Engineer: The target is a cytoplasmic protein from Enterobacterales: MQGADIQRIAIEAAERLPAAESSYPFGPAHQVYKVCGKVFLLLTVLRGVPIITLKCQPQQAELHRAIYPSITAGYHMNKQHWITVYPGDALSEGLIQQLVGDSYQQVVKGIPASRRPVWVG

The starting binder is a nanobody, numbered sequentially along its chain: QVQLVESGGGSVQPGGSLRLSCVVSGYTSGITMIGWFRQVPGKGLEWVSGIAVADGTPYYADSVKGRFTISQDNAKNTVYLQMNSLKPEDTAMYYCAAFDFDDDGSDLTIYWGKGTQVTVSS

Modelled complex:
Amino acid sequence: MQGADIQRIAIEAAERLPAAESSYPFGPAHQVYKVCGKVFLLLTVLRGVPIITLKCQPQQAELHRAIYPSITAGYHMNKQHWITVYPGDALSEGLIQQLVGDSYQQVVKGIPASRRPVWVG
Amino acid sequence: QVQLVESGGGSVQPGGSLRLSCVVSGYTSGITMIGWFRQVPGKGLEWVSGIAVADGTPYYADSVKGRFTISQDNAKNTVYLQMNSLKPEDTAMYYCAAFDFDDDGSDLTIYWGKGTQVTVSS
């Protein structure tokens, strides 16, 4: 899976999530998605390589790094709770969608229920 | 807490060079990006350049690419912006900014310096 596909799929997944908002706080090369002021997805072009960085439970982060050569500890983020996804042949669209959704849920879980996004249901 | 102090601004003729410095004090391990923004009177704030603190990867706005070079000296907690081939349109107040993520990594804070003036005129 190429970096442009990874970023396109991640953006499409993030845009479907309730109250997800994007901005470019440090220039056009760094897109940030937040929910209720909390970051759950970063998109960066690192030395010409499009990558994404996501929050992940430490045990799952360790598992993904062990399974996928193109998944590493988070670029410039807490290494235990964040992963970075580089281009790689073993990646699938479903995995990227799952990683984005899981990151969003991890961030929302840390927000008091009264301040979480309003859900349909 | 985290403080950023810019220096190196001044007046220069078109085609000239200046080097801006941003000294960071109160540094935390959560600072991930440091960069430069500029403001021209009557216009909004424009991102100019940034550097990833962990590995020194530079980023540039298209308007300055090839003319400006960002670098860091970790021993001095300083980020530099070397500005070459300066043009009158580079005239602005230049601000240093730092991205700081909390221990969890989901809270982003941006710290700003006070700015340093760059004027390019004949």

Analyst: All structures and binding effects here are computed predictions, not measurements.

Engineer: Binder Y59, in CDR2, rests against target A29 and H30 and hydrogen-bonds to the backbone of target V45. I only have budget for mutants predicted to bind better. Does Y59D qualify?

Analyst: It doesn't; predicted binding goes down. The mutant has no reliable pose, so its contacts are unknown. Aspartate is probably too short to stand in for the ring and its hydroxyl.

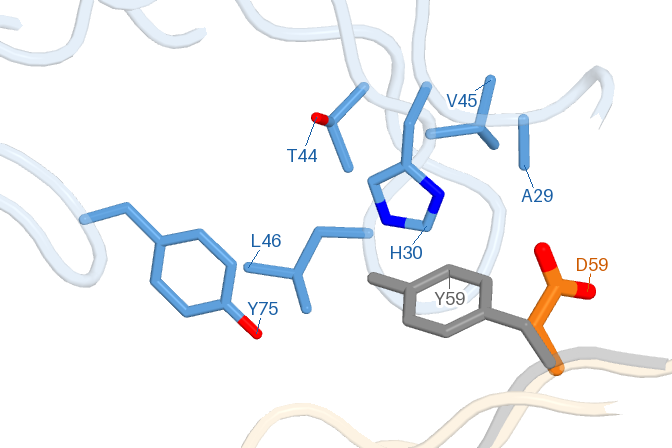
Y59D laid onto the earlier design's pose, with the old side chain gray, the new one orange and target residues, including A29, H30 and V45, blue. Throughout, dashed lines are the polar contacts of just the one model drawn; the description keeps to bonds found in a majority of the models.

Engineer: F101, in CDR3, sits against target V39, L42 and M77. Compared with the incumbent, still the starting design, does F101Y improve binding?

Analyst: No, predicted binding declines, and the mutant cannot be placed with confidence. Those three target side chains are hydrophobic, so the added hydroxyl may lose contact with water without finding a partner.

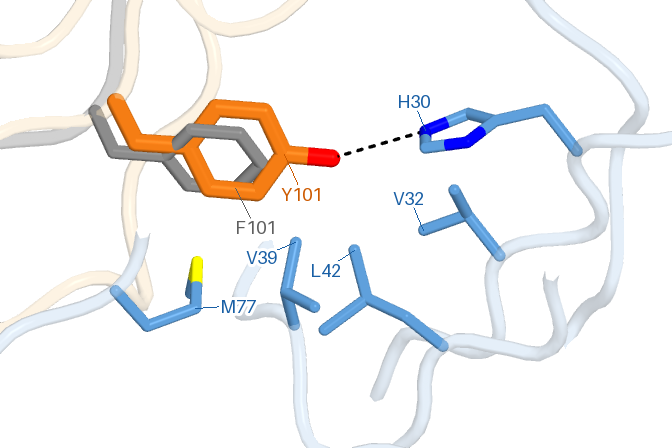
F101Y beside target V39, L42 and M77.

Engineer: A52, in CDR2, touches target H76. Choose one label for A52L: beneficial, detrimental or neutral.

Analyst: Beneficial in the prediction, so this mutant becomes the incumbent. L52 lies against target Y75 instead of H76, while binder D55 stops leaning on Y75. The longer nonpolar side chain plausibly covers an aromatic surface that alanine cannot reach.

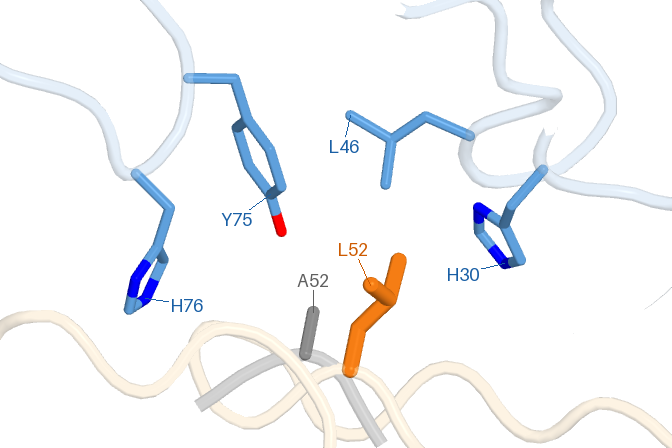
A52L with target H30, L46, Y75 and H76.

Engineer: In that incumbent, CDR2 residue T57 only grazes target L46 and R47. Does T57I earn a place in my budget?

Analyst: It does; modelled binding goes up, and the replacement stays. I57 settles against both residues. Binder D55 regains its contact with target Y75 but loses its salt bridge to R47. Isoleucine likely suits the leucine and the hydrocarbon stem of the arginine well enough to outweigh that loss.

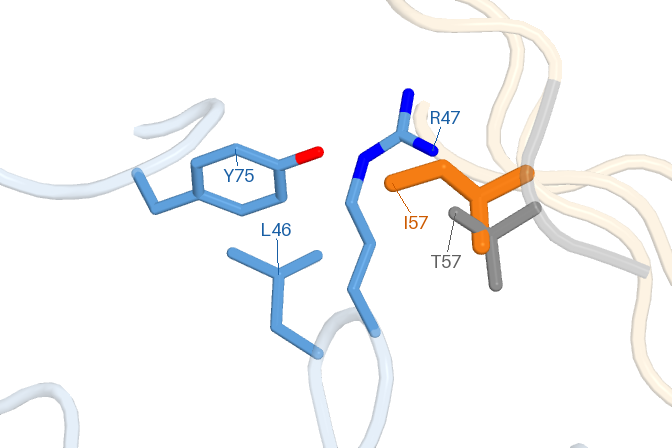
T57I near target L46, R47 and Y75.

Engineer: F99, in CDR3, lies against target P25 and F26. Does the F99E version bind better than the incumbent?

Analyst: Yes, predicted binding improves, and E99 is carried forward. It contacts target F26 and H30 and hydrogen-bonds to H30. Binder A97 now reaches target F26, and binder L108 reaches target V32 and V39, while binder L52 and Y59 lose touch with H30. The gain could come from the hydrogen bond, or from removing a bulky ring so the loop sits differently.

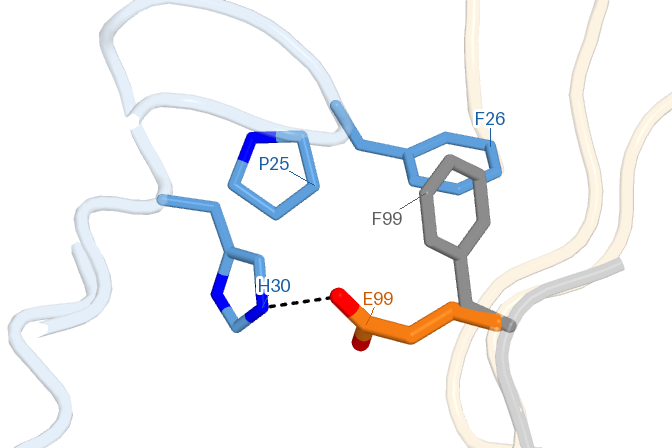
F99E with target P25, F26 and H30.

Engineer: Back to binder F101, on target V39, L42 and M77. Is F101T beneficial, detrimental or neutral?

Analyst: Detrimental, as computed. T101 makes no consistent contact with the target, and a new hydrogen bond from the backbone of binder A54 to target H76 doesn't compensate. Threonine seems too small to span this hydrophobic patch.

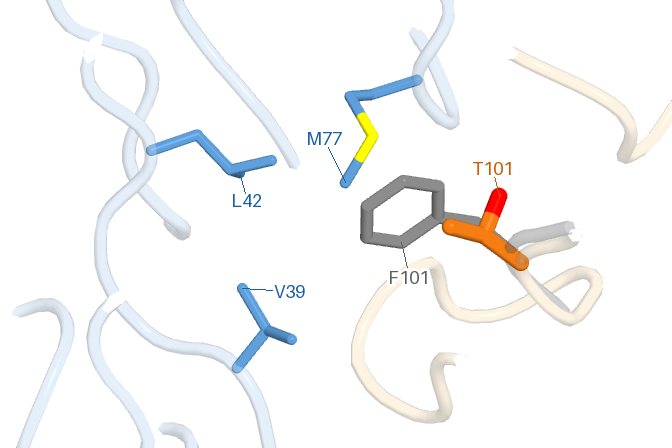
F101T alongside target V39, L42 and M77.

Engineer: G35, in CDR1, just brushes target F26. Does G35D qualify as an improvement?

Analyst: It doesn't; predicted binding falls steeply. No dependable pose emerges, so the reason is a guess: glycine may leave room for the F26 ring, where aspartate would put both bulk and charge.

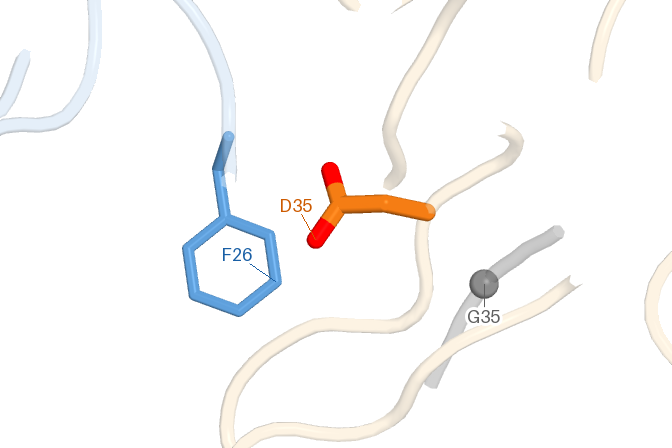
G35D next to target F26.

Engineer: Binder E99 touches target F26 and H30, with that hydrogen bond to H30. Does E99V improve on the incumbent?

Analyst: No, predicted binding is on a par, so E99 stays. V99 touches only F26, and binder Y59 recovers its contact with H30. Since valine does about as well without the hydrogen bond, the earlier gain may owe more to removing phenylalanine than to adding glutamate.

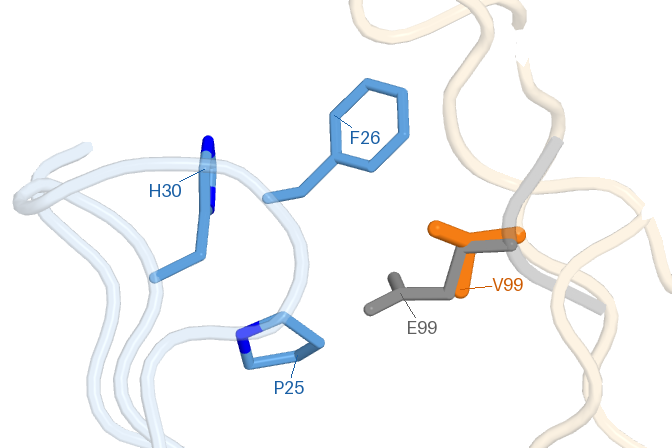
E99V near target P25, F26 and H30.

Engineer: S106, in CDR3, shares a backbone-to-backbone hydrogen bond with target V39. Which label fits S106W?

Analyst: Detrimental, by prediction. W106 keeps that bond and adds contacts with target K55 and V107. However, binder D104 loses its salt bridge to K55, and the backbone of binder D103 loses its hydrogen bond to target N78. The large ring apparently gains surface at the expense of its neighbours' polar interactions.

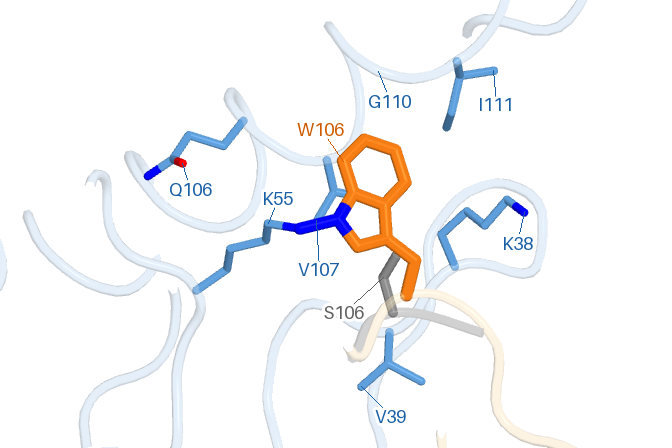
S106W among target residues including K38, V39, K55 and V107.

Engineer: Binder F101 still covers target V39, L42 and M77. Is F101D worth the budget?

Analyst: It isn't; computed binding drops. D101 only skims target H76 and M77. A short, charged side chain is probably a poor match for nonpolar surface. With tyrosine and threonine also losing, the site seems to prefer a large side chain without a polar group.

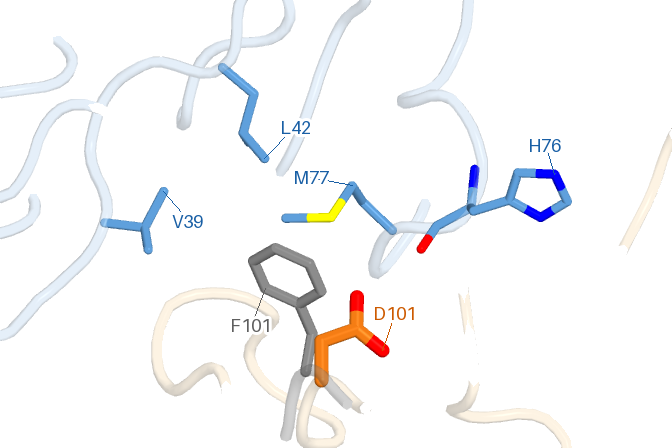
F101D with target V39, L42, H76 and M77.

Engineer: I31, in CDR1, has marginal contact with target H76. Against the incumbent, does I31V improve binding?

Analyst: No, expected binding is about the same, and I31 is retained. V31 has no lasting target contact. Isoleucine presumably contributes so little here that trimming a methyl group hardly matters.

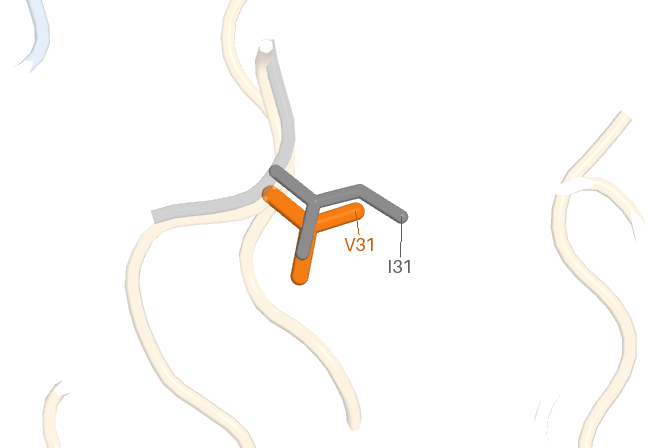
I31V, with no target residue close enough to be drawn.

Engineer: I110, in CDR3, lightly touches target P25 and F26. Label I110G: beneficial, detrimental or neutral.

Analyst: Detrimental in the model. G110 holds no stable contact, and binder L108 comes away from target V32 and V39. I110 may brace the loop, which flexible glycine would do poorly. A residue can matter even when its own contact is light.

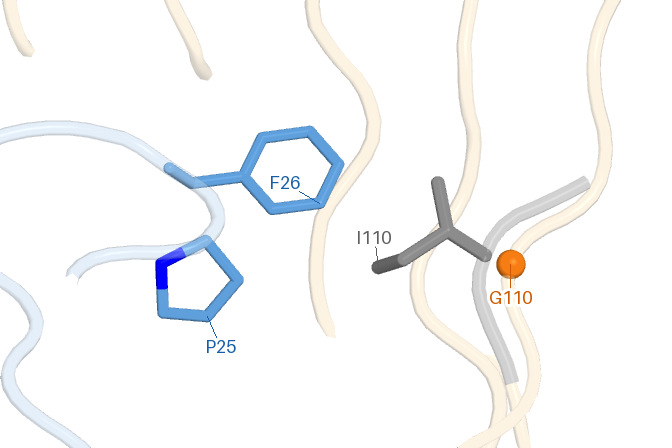
I110G beside target P25 and F26.

Engineer: Binder Y59 now rests on target A29 and still hydrogen-bonds to the backbone of target V45. Does Y59F qualify for the budget?

Analyst: It doesn't; predicted binding weakens. F59 keeps the A29 contact but cannot make the hydrogen bond, and binder L108 loses target V32. Only the hydroxyl is removed, which suggests that its bond matters, and that also fits the aspartate result.

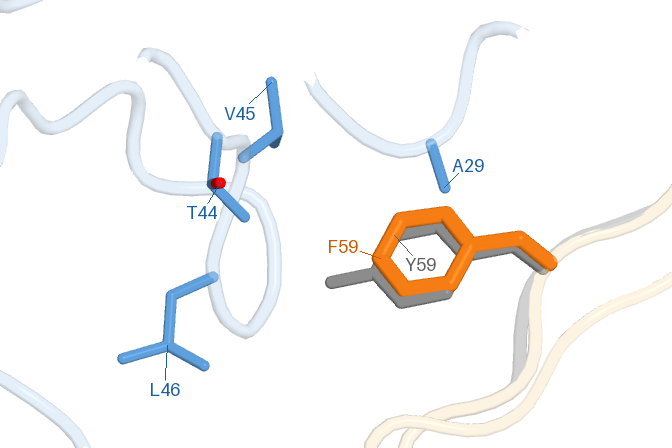
Y59F with target A29, T44, V45 and L46.

Engineer: D103, in CDR3, hydrogen-bonds through its backbone to target N78. Does the D103P mutant bind better than the incumbent?

Analyst: Yes, modelled binding improves, making it the incumbent. P103 nestles against target K79 and W82, and its backbone now hydrogen-bonds to W82. Binder F101 also reaches W82, while binder D104 leans on K79 and moves its salt bridge there from target K55. Binder T32 and D55 give up their packing against target H76 and Y75, respectively. Proline restricts the backbone, so it may favor a loop shape that fits this surface.

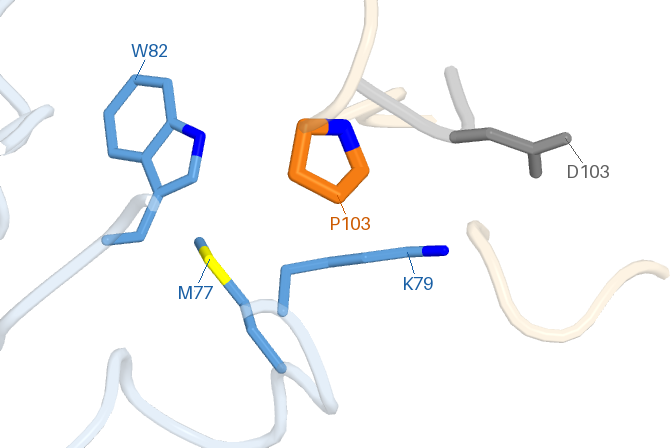
D103P with target M77, K79 and W82, the old binder laid onto the new pose.

Engineer: With binder P103 against target K79 and W82 and hydrogen-bonded to W82, what label does P103F get?

Analyst: Detrimental, as predicted, so proline stays. F103 loses those contacts and returns to the backbone bond with target N78. Binder T32 and D55 recover their packing, but D104 no longer lies against target K79. That partial reversion suggests proline helps through its geometry, which a larger hydrophobic side chain cannot supply.

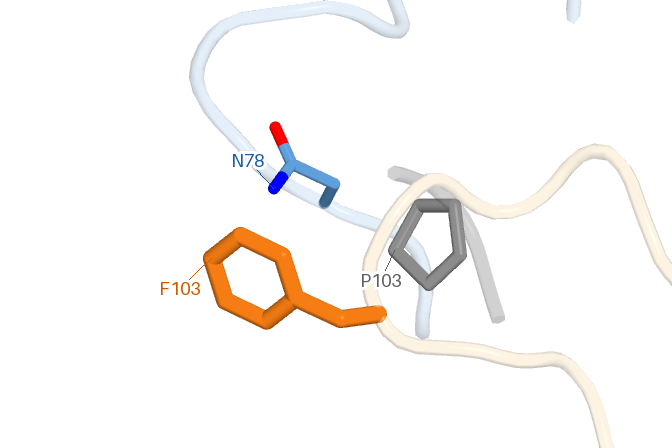
P103F near target N78, the old binder laid onto the new pose.

Engineer: Which design is best overall?

Analyst: The one carrying A52L, T57I, F99E and D103P. It is predicted to bind far better than the start, with a confidently modelled interface. Its sequence is: QVQLVESGGGSVQPGGSLRLSCVVSGYTSGITMIGWFRQVPGKGLEWVSGILVADGIPYYADSVKGRFTISQDNAKNTVYLQMNSLKPEDTAMYYCAAEDFDPDGSDLTIYWGKGTQVTVSS

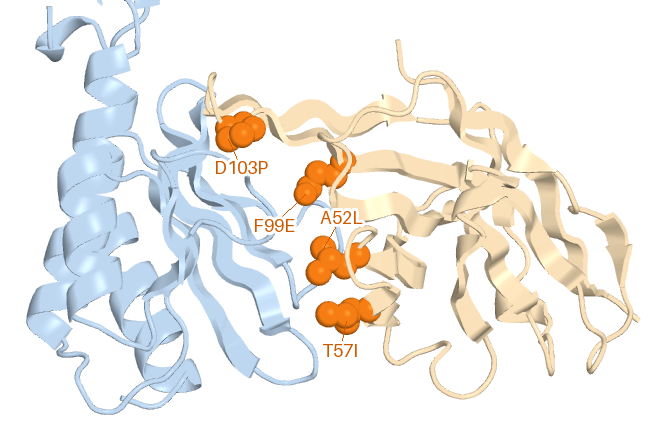
The whole final complex, with the target pale blue, the binder pale orange and the side chains that differ from the start as orange spheres.

Engineer: What does this target want from a binder?

Analyst: In CDR2, the predictions favor aliphatic side chains, with L52 on target Y75 and I57 on target L46 and R47, plus a tyrosine at 59 to bond with the target V45 backbone. In CDR3, they favor phenylalanine at 101 on the target's V39, L42, M77 and W82 patch, and proline at 103 against target K79 and W82. Binder D104 and D107 pair with target K79 and K38, though no replacement tests either one.

Target F26 is surrounded by binder M33, F37, W47, E99 and I110. There the predictions favor keeping G35 and I110, and using something smaller than phenylalanine at 99, where glutamate and valine do about equally well. They disfavor aspartate at 35 most strongly, and also polar groups at 101, loss of the tyrosine at 59, phenylalanine at 103, tryptophan at 106 and glycine at 110.